The target was a PepSY domain-containing protein from Paracoccaceae, possibly a single domain of the full protein. Its binding site comprised a loop from Glu23 to Pro28, a helical stretch from Arg29 to Phe40, and nearby residues including Glu42 and the strand residues Thr68 and Leu80.

Target sequence: MTRLLTSLTTFLTIITASAVHAEPNCGPRAAVIAHLADNFGESRQSIGMGQEGRVVEVFASPETGTWTITVTLPNGTTCLVAAGSAFELLAEAPTPGGTES

The binder was a 126-residue nanobody, numbered sequentially along its chain rather than by an antibody scheme.

Starting sequence: QVQLVESGGGLVQPGGSLRLSCAASGSFSKDSLRGWYRQAPGKQRELVAHIVSSGGADYADSVKGRFTISRDNAKNTVYLQMNSLKPEDTAVYYCNEQRFTLDRGSRRLSLTVISWGQGTQVTVSS

Structure prediction before any mutation:
Amino acid sequence: MTRLLTSLTTFLTIITASAVHAEPNCGPRAAVIAHLADNFGESRQSIGMGQEGRVVEVFASPETGTWTITVTLPNGTTCLVAAGSAFELLAEAPTPGGTES
Amino acid sequence: QVQLVESGGGLVQPGGSLRLSCAASGSFSKDSLRGWYRQAPGKQRELVAHIVSSGGADYADSVKGRFTISRDNAKNTVYLQMNSLKPEDTAVYYCNEQRFTLDRGSRRLSLTVISWGQGTQVTVSS
């Protein structure tokens, strides 16, 4: 009788581990964005669509010059790709302008 | 320990609306993530929506455009507005709080559940 109750408790870990094994550099997009803003003063500077529906975003702080690049996967998970300092926002025209090579 | 109490569940017809509330015993800190999950009979608990204290939110694809998560930090309460309800939305809805940490140097993120509410039943049927 009591042995059935103990076997049920041993299977609790299966449910929590199977569906979401997050990479250590990935998390919920809203939490990542809020953390960059709150702790580093970083706000989004650019956004682009990458391969396979991935969204690449660059965050930076004009105060500190720190920056962070993220990739958001199609399922909404956001991963940290790179980070650094000395961020500089440029307003250069493209060269070549797509005319001839 | 943060205690979470859900309310606002009930029986509603398809196409109807409900508003769930999650009252918390503690303030919504900047390093926390609060969210709604649901579990239908015989299914795994699934994410519905997350929100951070500054108001940024994420949604499951199945509820985008129909559900809205919001918060009132003065009342320590998170809401889930559910519109255009379908029979498939029938489940027990739970709120939770998770702690989020991020170390840019190592690029490590951590998400740890702090607490779950007791759940509130939502039934969508004619």

All structures, and all gains and losses in binding, were computed rather than measured. Each mutant was made from the best design so far, called the reference, and compared with it.

With binder Phe100 to Pro and Leu109 to Ile, both in CDR3, binding was predicted to be much poorer. Phe100 had covered target Ala31, Val32 and His35, while Leu109 had lain against target Asn25, Cys26 and Leu80. The mutant could not be placed reliably, so neither edit could be singled out, and the starting design remained the reference.

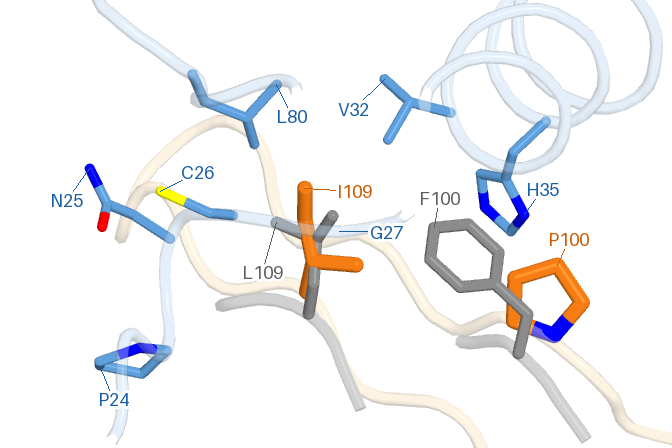
Binder Phe100 to Pro and Leu109 to Ile near target Cys26, His35 and Leu80, with old side chains in gray, new ones in orange and target residues in blue. Dashes in these pictures mark polar contacts in a single prediction; the text counts only contacts that most of the models share.

The computed call for binder Leu109 to Ile alone was a gain. Isoleucine kept the leucine's contacts, including a backbone hydrogen bond to target Pro24, and added target Gly27. Binder Phe100 also reached target Pro28, and binder Arg104 reached target Thr66. The β-branched side chain may have fitted the target loop more closely, and the result implicated Pro100 in the preceding loss. This mutant became the reference.

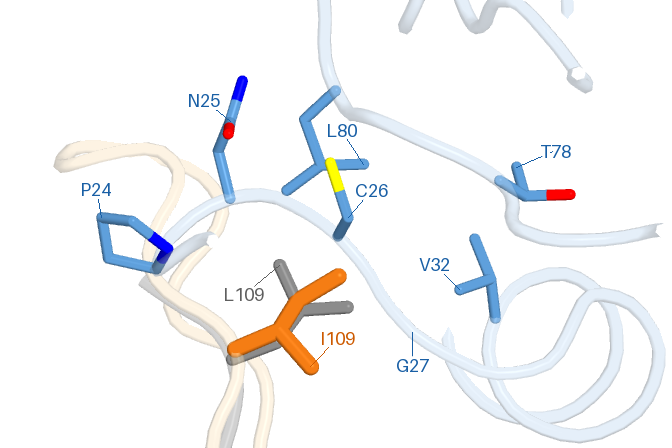
Binder Leu109 to Ile beside target Asn25, Cys26, Gly27 and Leu80.

Binder Asp103 to Pro, in CDR3, was expected to weaken the complex greatly. The aspartate had only grazed target Leu80, and no dependable model of the mutant complex emerged. So marginal a contact did not explain the loss, although proline restricts the backbone and may have altered the loop. The edit was not kept at this stage.

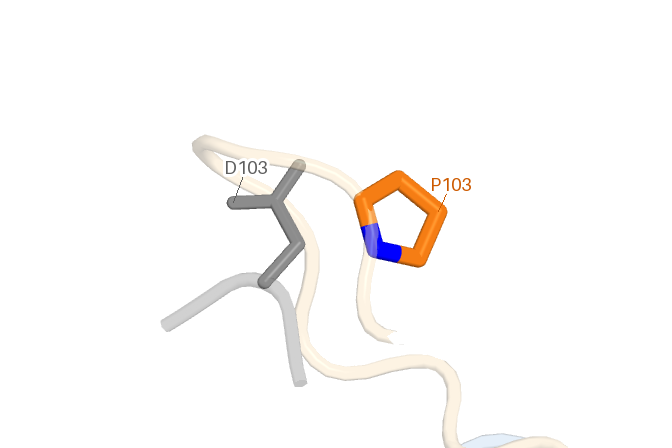
Binder Asp103 to Pro, with no target residue near enough to be shown.

Binder Gly56 to Ala in CDR2, with Ile109 to Gly, gave a much worse predicted binder. Gly56 had lain at the edge of target Ala30, whereas Ile109 had fitted against target Asn25 through Gly27 and Leu80. The mutant's binding mode was unresolved. Removing the hydrophobic side chain was a plausible cause, but the edits were not separated, and both were dropped.

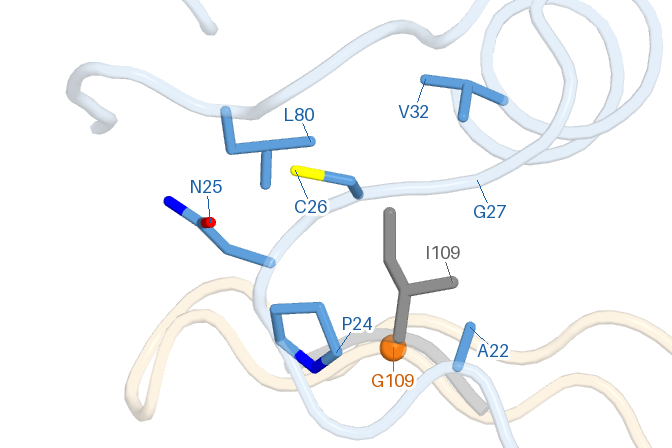
Binder Ile109 to Gly beside target Asn25, Cys26, Gly27 and Leu80.

Predicted affinity after binder Asp58 to Tyr, in CDR2, was sharply reduced. The aspartate had hydrogen-bonded to the backbone of target Arg29 and Ala30. Tyrosine bonded instead to the backbone of target Asn75, and binder Phe100 lost target Pro28. A carboxylate suits the exposed amide groups at the start of a helix, a role the neutral ring probably could not fill. The reference was retained.

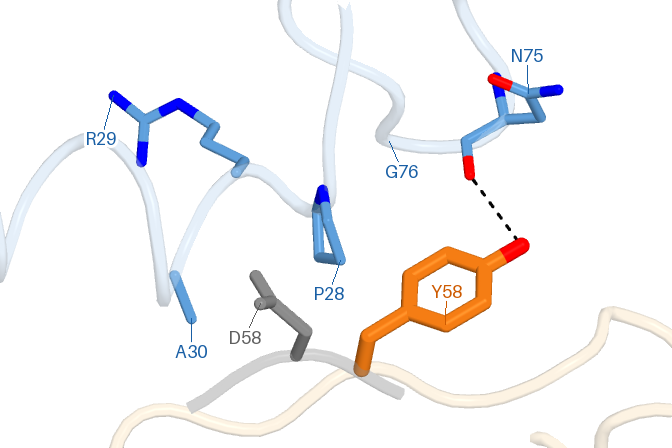
Binder Asp58 to Tyr near target Arg29, Ala30 and Asn75.

The modelled effect of binder Asp103 to Pro with Ser106 to Thr, both in CDR3, was positive. Pro103 only brushed target Phe40, and position 106 had no lasting target contact before or after. The larger changes lay elsewhere. Binder Asp31 and the backbone of binder Phe100 formed hydrogen bonds to target His35, while the backbone bond from binder Leu102 moved from His35 to target Asn39. Binder Leu102 also lost target Val32, and binder Val52 lost target Ala34.

Because Pro103 alone had fared badly, the pair may have acted together to reshape CDR3, although Thr106 was not tested by itself. Both edits joined Ile109 in the new reference.

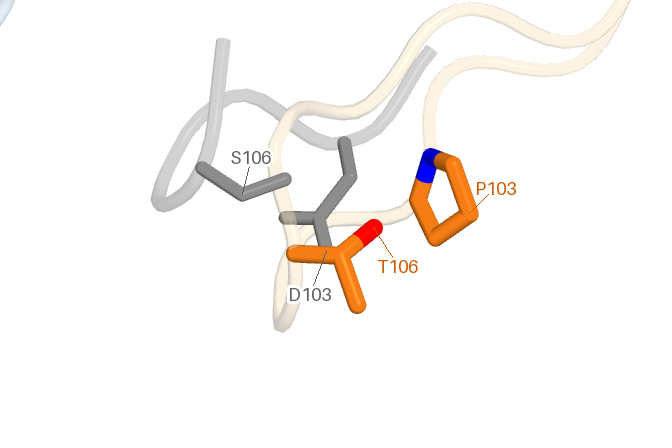
Binder Asp103 to Pro and Ser106 to Thr, with no target residue near enough to be shown.

With binder Phe100 to Val and Arg104 to Asn, binding was likely to be far poorer. In the reference, Phe100 spanned target Pro28, Ala31, Val32 and His35, and Arg104 lay along target Asn39 and Phe40, bonding to the Asn39 backbone. No reliable complex was obtained. Both replacements were shorter and may have fallen short of these surfaces, and neither was kept.

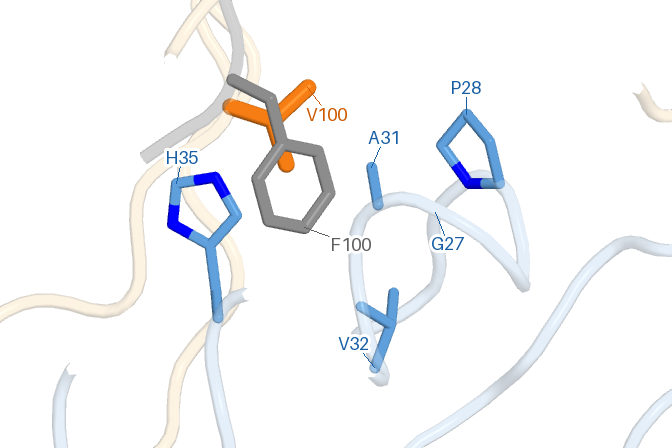
Binder Phe100 to Val facing target Pro28, Ala31, Val32 and His35.

The computed call for binder Ser54 to Met in CDR2, with Arg107 to Ser in CDR3, was a large loss. Ser54 had only skimmed target Ala34. Arg107 now held the salt bridge to target Glu42 that binder Arg104 had made at the start, and it also bonded to target Thr68 and rested against Phe40 and Ala83. The mutant's placement was uncertain. Serine lacks arginine's charge and reach, but a contribution from Met54 could not be excluded, and the pair was discarded.

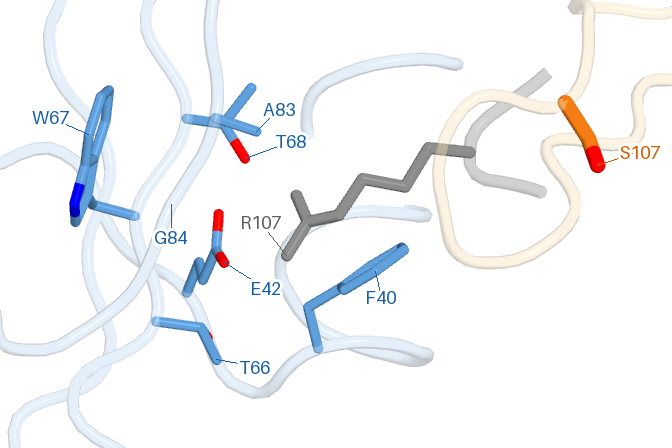
Binder Arg107 to Ser near target Phe40, Glu42, Thr68 and Ala83.

Binder Asp58 to Leu was expected to weaken the complex severely and was not retained. The model found no settled position for this mutant. Leucine is close to aspartate in size but cannot accept hydrogen bonds from the backbone of target Arg29 and Ala30, suggesting that size alone was insufficient here.

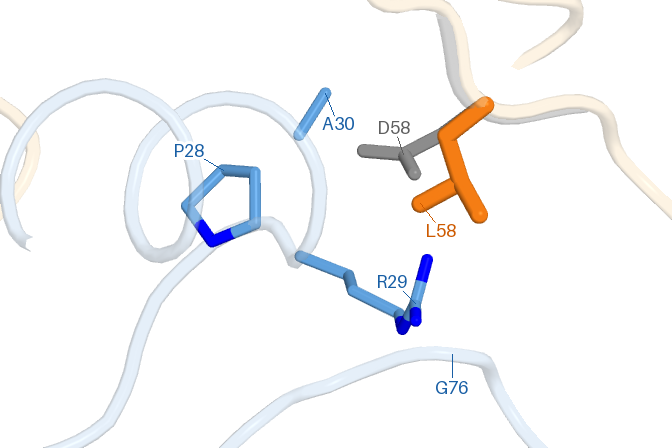
Binder Asp58 to Leu beside target Pro28, Arg29 and Ala30.

Binder His50 to Tyr, in CDR2, gave a far worse predicted binder and was set aside. The histidine had rested against target Pro28, as had binder Leu33, Phe100 and Leu111. No trustworthy structure showed where the tyrosine went, but its larger ring may have crowded this cluster.

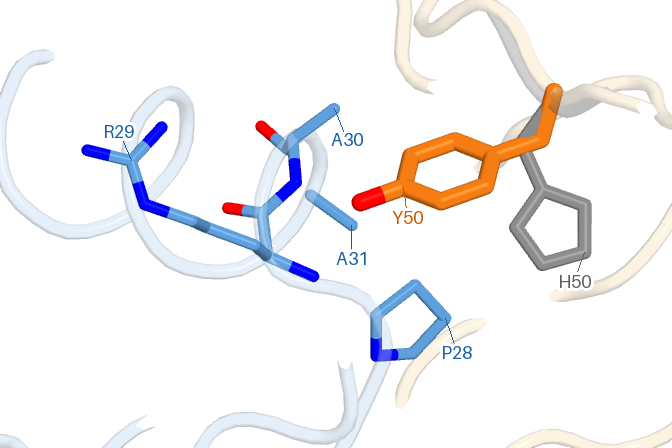
Binder His50 to Tyr beside target Pro28, Arg29, Ala30 and Ala31.

Predicted affinity after binder Ala57 to Phe in CDR2, with Arg108 to Tyr in CDR3, was greatly reduced. Ala57 had made slight contact with target Ala30. Arg108 had lain against target Glu23 and Asn25 and bonded to the backbone of Glu23 and Pro24. The mutant complex was poorly defined. Added bulk near the helix or loss of arginine's hydrogen-bond donors could have been responsible, and neither edit was adopted.

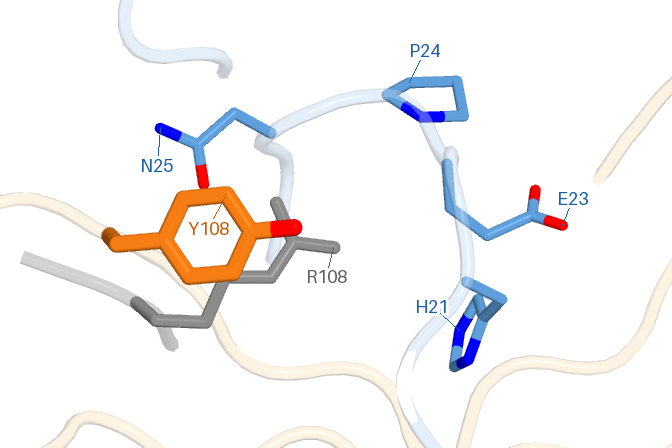
Binder Arg108 to Tyr near target Glu23, Pro24 and Asn25.

The modelled effect of binder Lys30 to Asn, in CDR1, was strongly negative. Lysine had only lightly touched target His35 and Asp38, and asparagine made no persistent contact. The binder moved, losing the bond from its Asp31 to target His35 and the contact of its Val52 with target Ala30, while CDR3 formed new backbone bonds to target His35 and Asn39. The lysine's weak contacts explained little of this, though attraction to Asp38 may have helped orient the binder. Lys30 was retained.

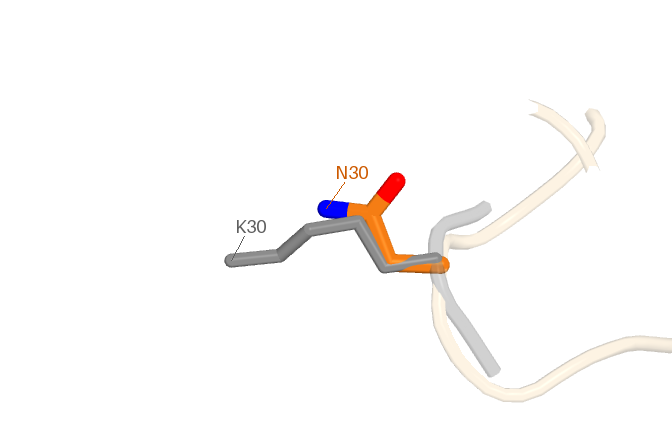
Binder Lys30 to Asn, with no target residue near enough to be shown.

With binder Phe100 to Tyr and Arg104 to Tyr, binding was predicted to be much poorer. The mutant could not be positioned with confidence. The first edit added a hydroxyl to a ring facing largely nonpolar target Pro28, Ala31 and Val32, and the second removed the flexible, charged side chain beside target Asn39. Either might have been unfavorable, and the reference stood.

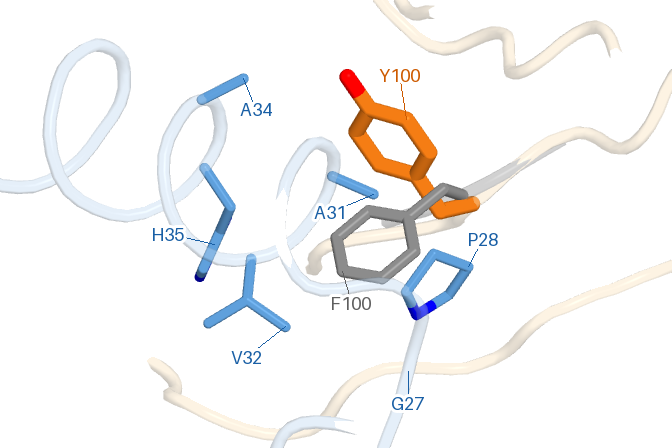
Binder Phe100 to Tyr facing target Pro28, Ala31, Val32 and His35.

The computed call for binder Leu33 to Phe in CDR1, with Val52 to Pro in CDR2, was a large loss. Leu33 had contacted target Pro28, and Val52 had covered target Ala30 and Ala31. No stable arrangement was predicted for the mutant. Phenylalanine may have been too bulky, or proline may have distorted CDR2, and both were left out.

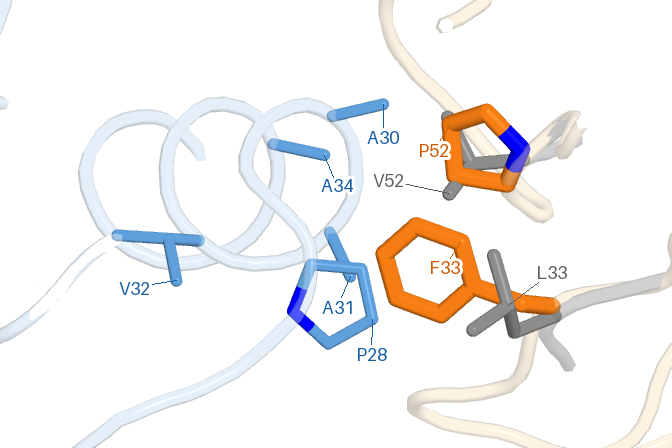
Binder Leu33 to Phe and Val52 to Pro near target Pro28, Ala30 and Ala31.

Binder Asp58 to Thr with Arg108 to Leu was expected to weaken the complex greatly. The edits removed the charged groups that had bonded to target backbone at Arg29 and Ala30 and at Glu23 and Pro24, respectively. The mutant's contacts could not be determined and the edits' shares were unknown, although the loss agreed with the earlier Asp58 mutants. Neither was carried forward.

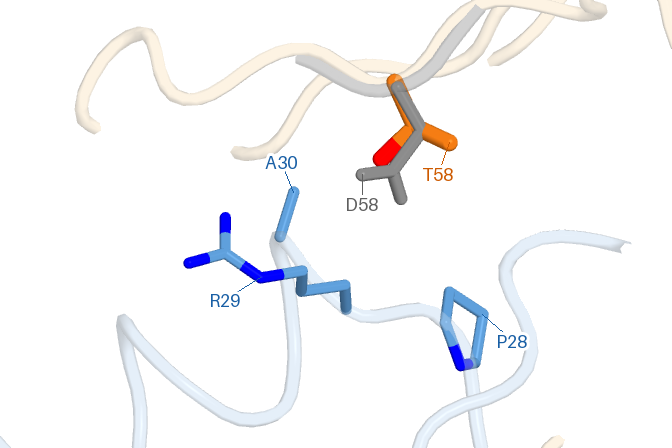
Binder Asp58 to Thr beside target Pro28, Arg29 and Ala30.

Binder Asp31 to Ser in CDR1, with Val52 to Leu, gave a much worse predicted binder and was not kept. Serine lost the aspartate's hydrogen bond to target His35, and leucine contacted target Pro28 instead of Ala30 and Ala31. The binder was displaced, its His50 leaving target Pro28 and its Asp58 leaving target Arg29. New contacts, including binder Leu47 with target Asn75, apparently did not compensate. Either the lost bond or the longer side chain could have prompted the move.

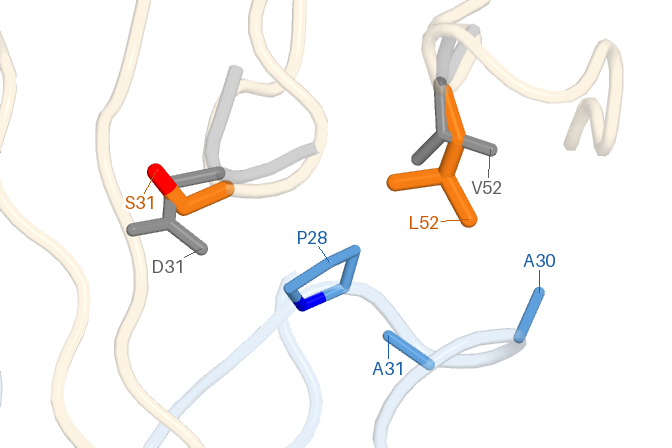
Binder Asp31 to Ser and Val52 to Leu, shown with target Pro28, Ala30 and Ala31.

Predicted affinity after binder Leu33 to Pro, with Leu111 to His in CDR3, was sharply reduced. Both leucines had pressed against target Pro28, and the mutant yielded no credible binding geometry. A backbone constraint at one position or a polar ring at the other may have disrupted this hydrophobic contact. The leucines stayed.

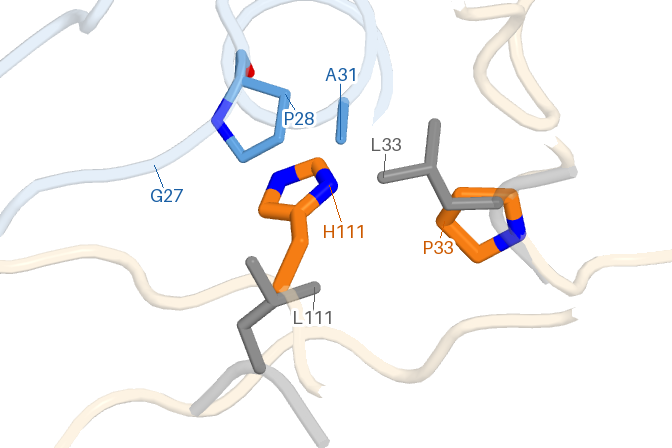
Binder Leu33 to Pro and Leu111 to His near target Gly27, Pro28 and Ala31.

The modelled effect of binder Asp58 to Ser was strongly negative. Serine gave up the bonds to target Arg29 and Ala30 and only grazed target Gly76. Binder Asp31 also lost its bond to target His35, and binder Arg104 no longer lay against target Asn39. A short, neutral hydroxyl appeared to be no substitute for the carboxylate, and the edit was dropped.

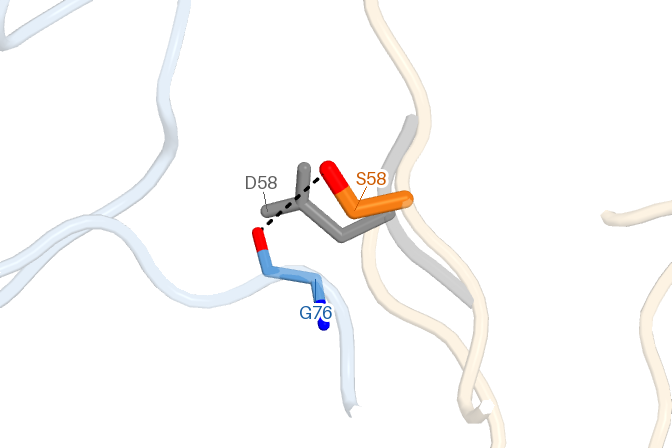
Binder Asp58 to Ser near target Gly76.

The best design overall carried binder Leu109 to Ile, Asp103 to Pro and Ser106 to Thr. It was predicted to bind far better than the starting design, and its interface was modelled with confidence.

Final sequence: QVQLVESGGGLVQPGGSLRLSCAASGSFSKDSLRGWYRQAPGKQRELVAHIVSSGGADYADSVKGRFTISRDNAKNTVYLQMNSLKPEDTAVYYCNEQRFTLPRGTRRISLTVISWGQGTQVTVSS

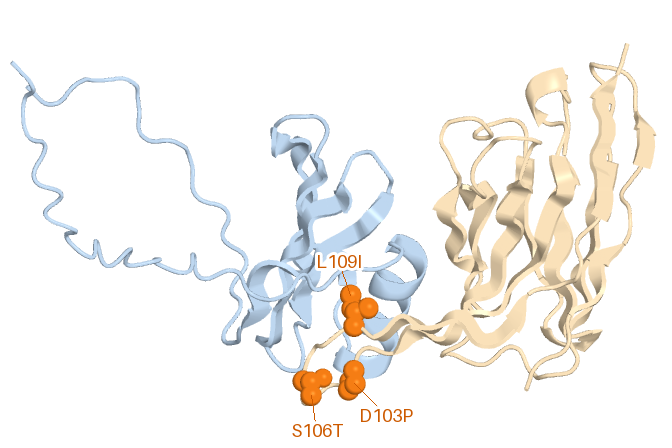
The whole final complex, with the target in pale blue, the binder in pale orange and side chains that differ from the start as orange spheres.

The predictions favored a binder that enclosed target Pro28 and the adjoining helix with Leu33, His50, Val52, Phe100 and Leu111, and that laid Leu102 against target His35, Leu36, Phe40 and Leu80. At binder position 109, they preferred isoleucine to leucine against the target loop. The clearest polar preference was for binder Asp58 at the backbone of target Arg29 and Ala30, where tyrosine, leucine and serine each caused a large predicted loss.

The favored design also placed Asp31 at target His35, Arg104 at Asn39, Arg107 at Glu42 and Arg108 at the Glu23 loop, although these binder residues were changed only in paired edits. The predictions argued against removing these charges, replacing binder Lys30 with asparagine, or adding bulk around target Pro28. They supported binder Pro103 only when it was accompanied by Thr106.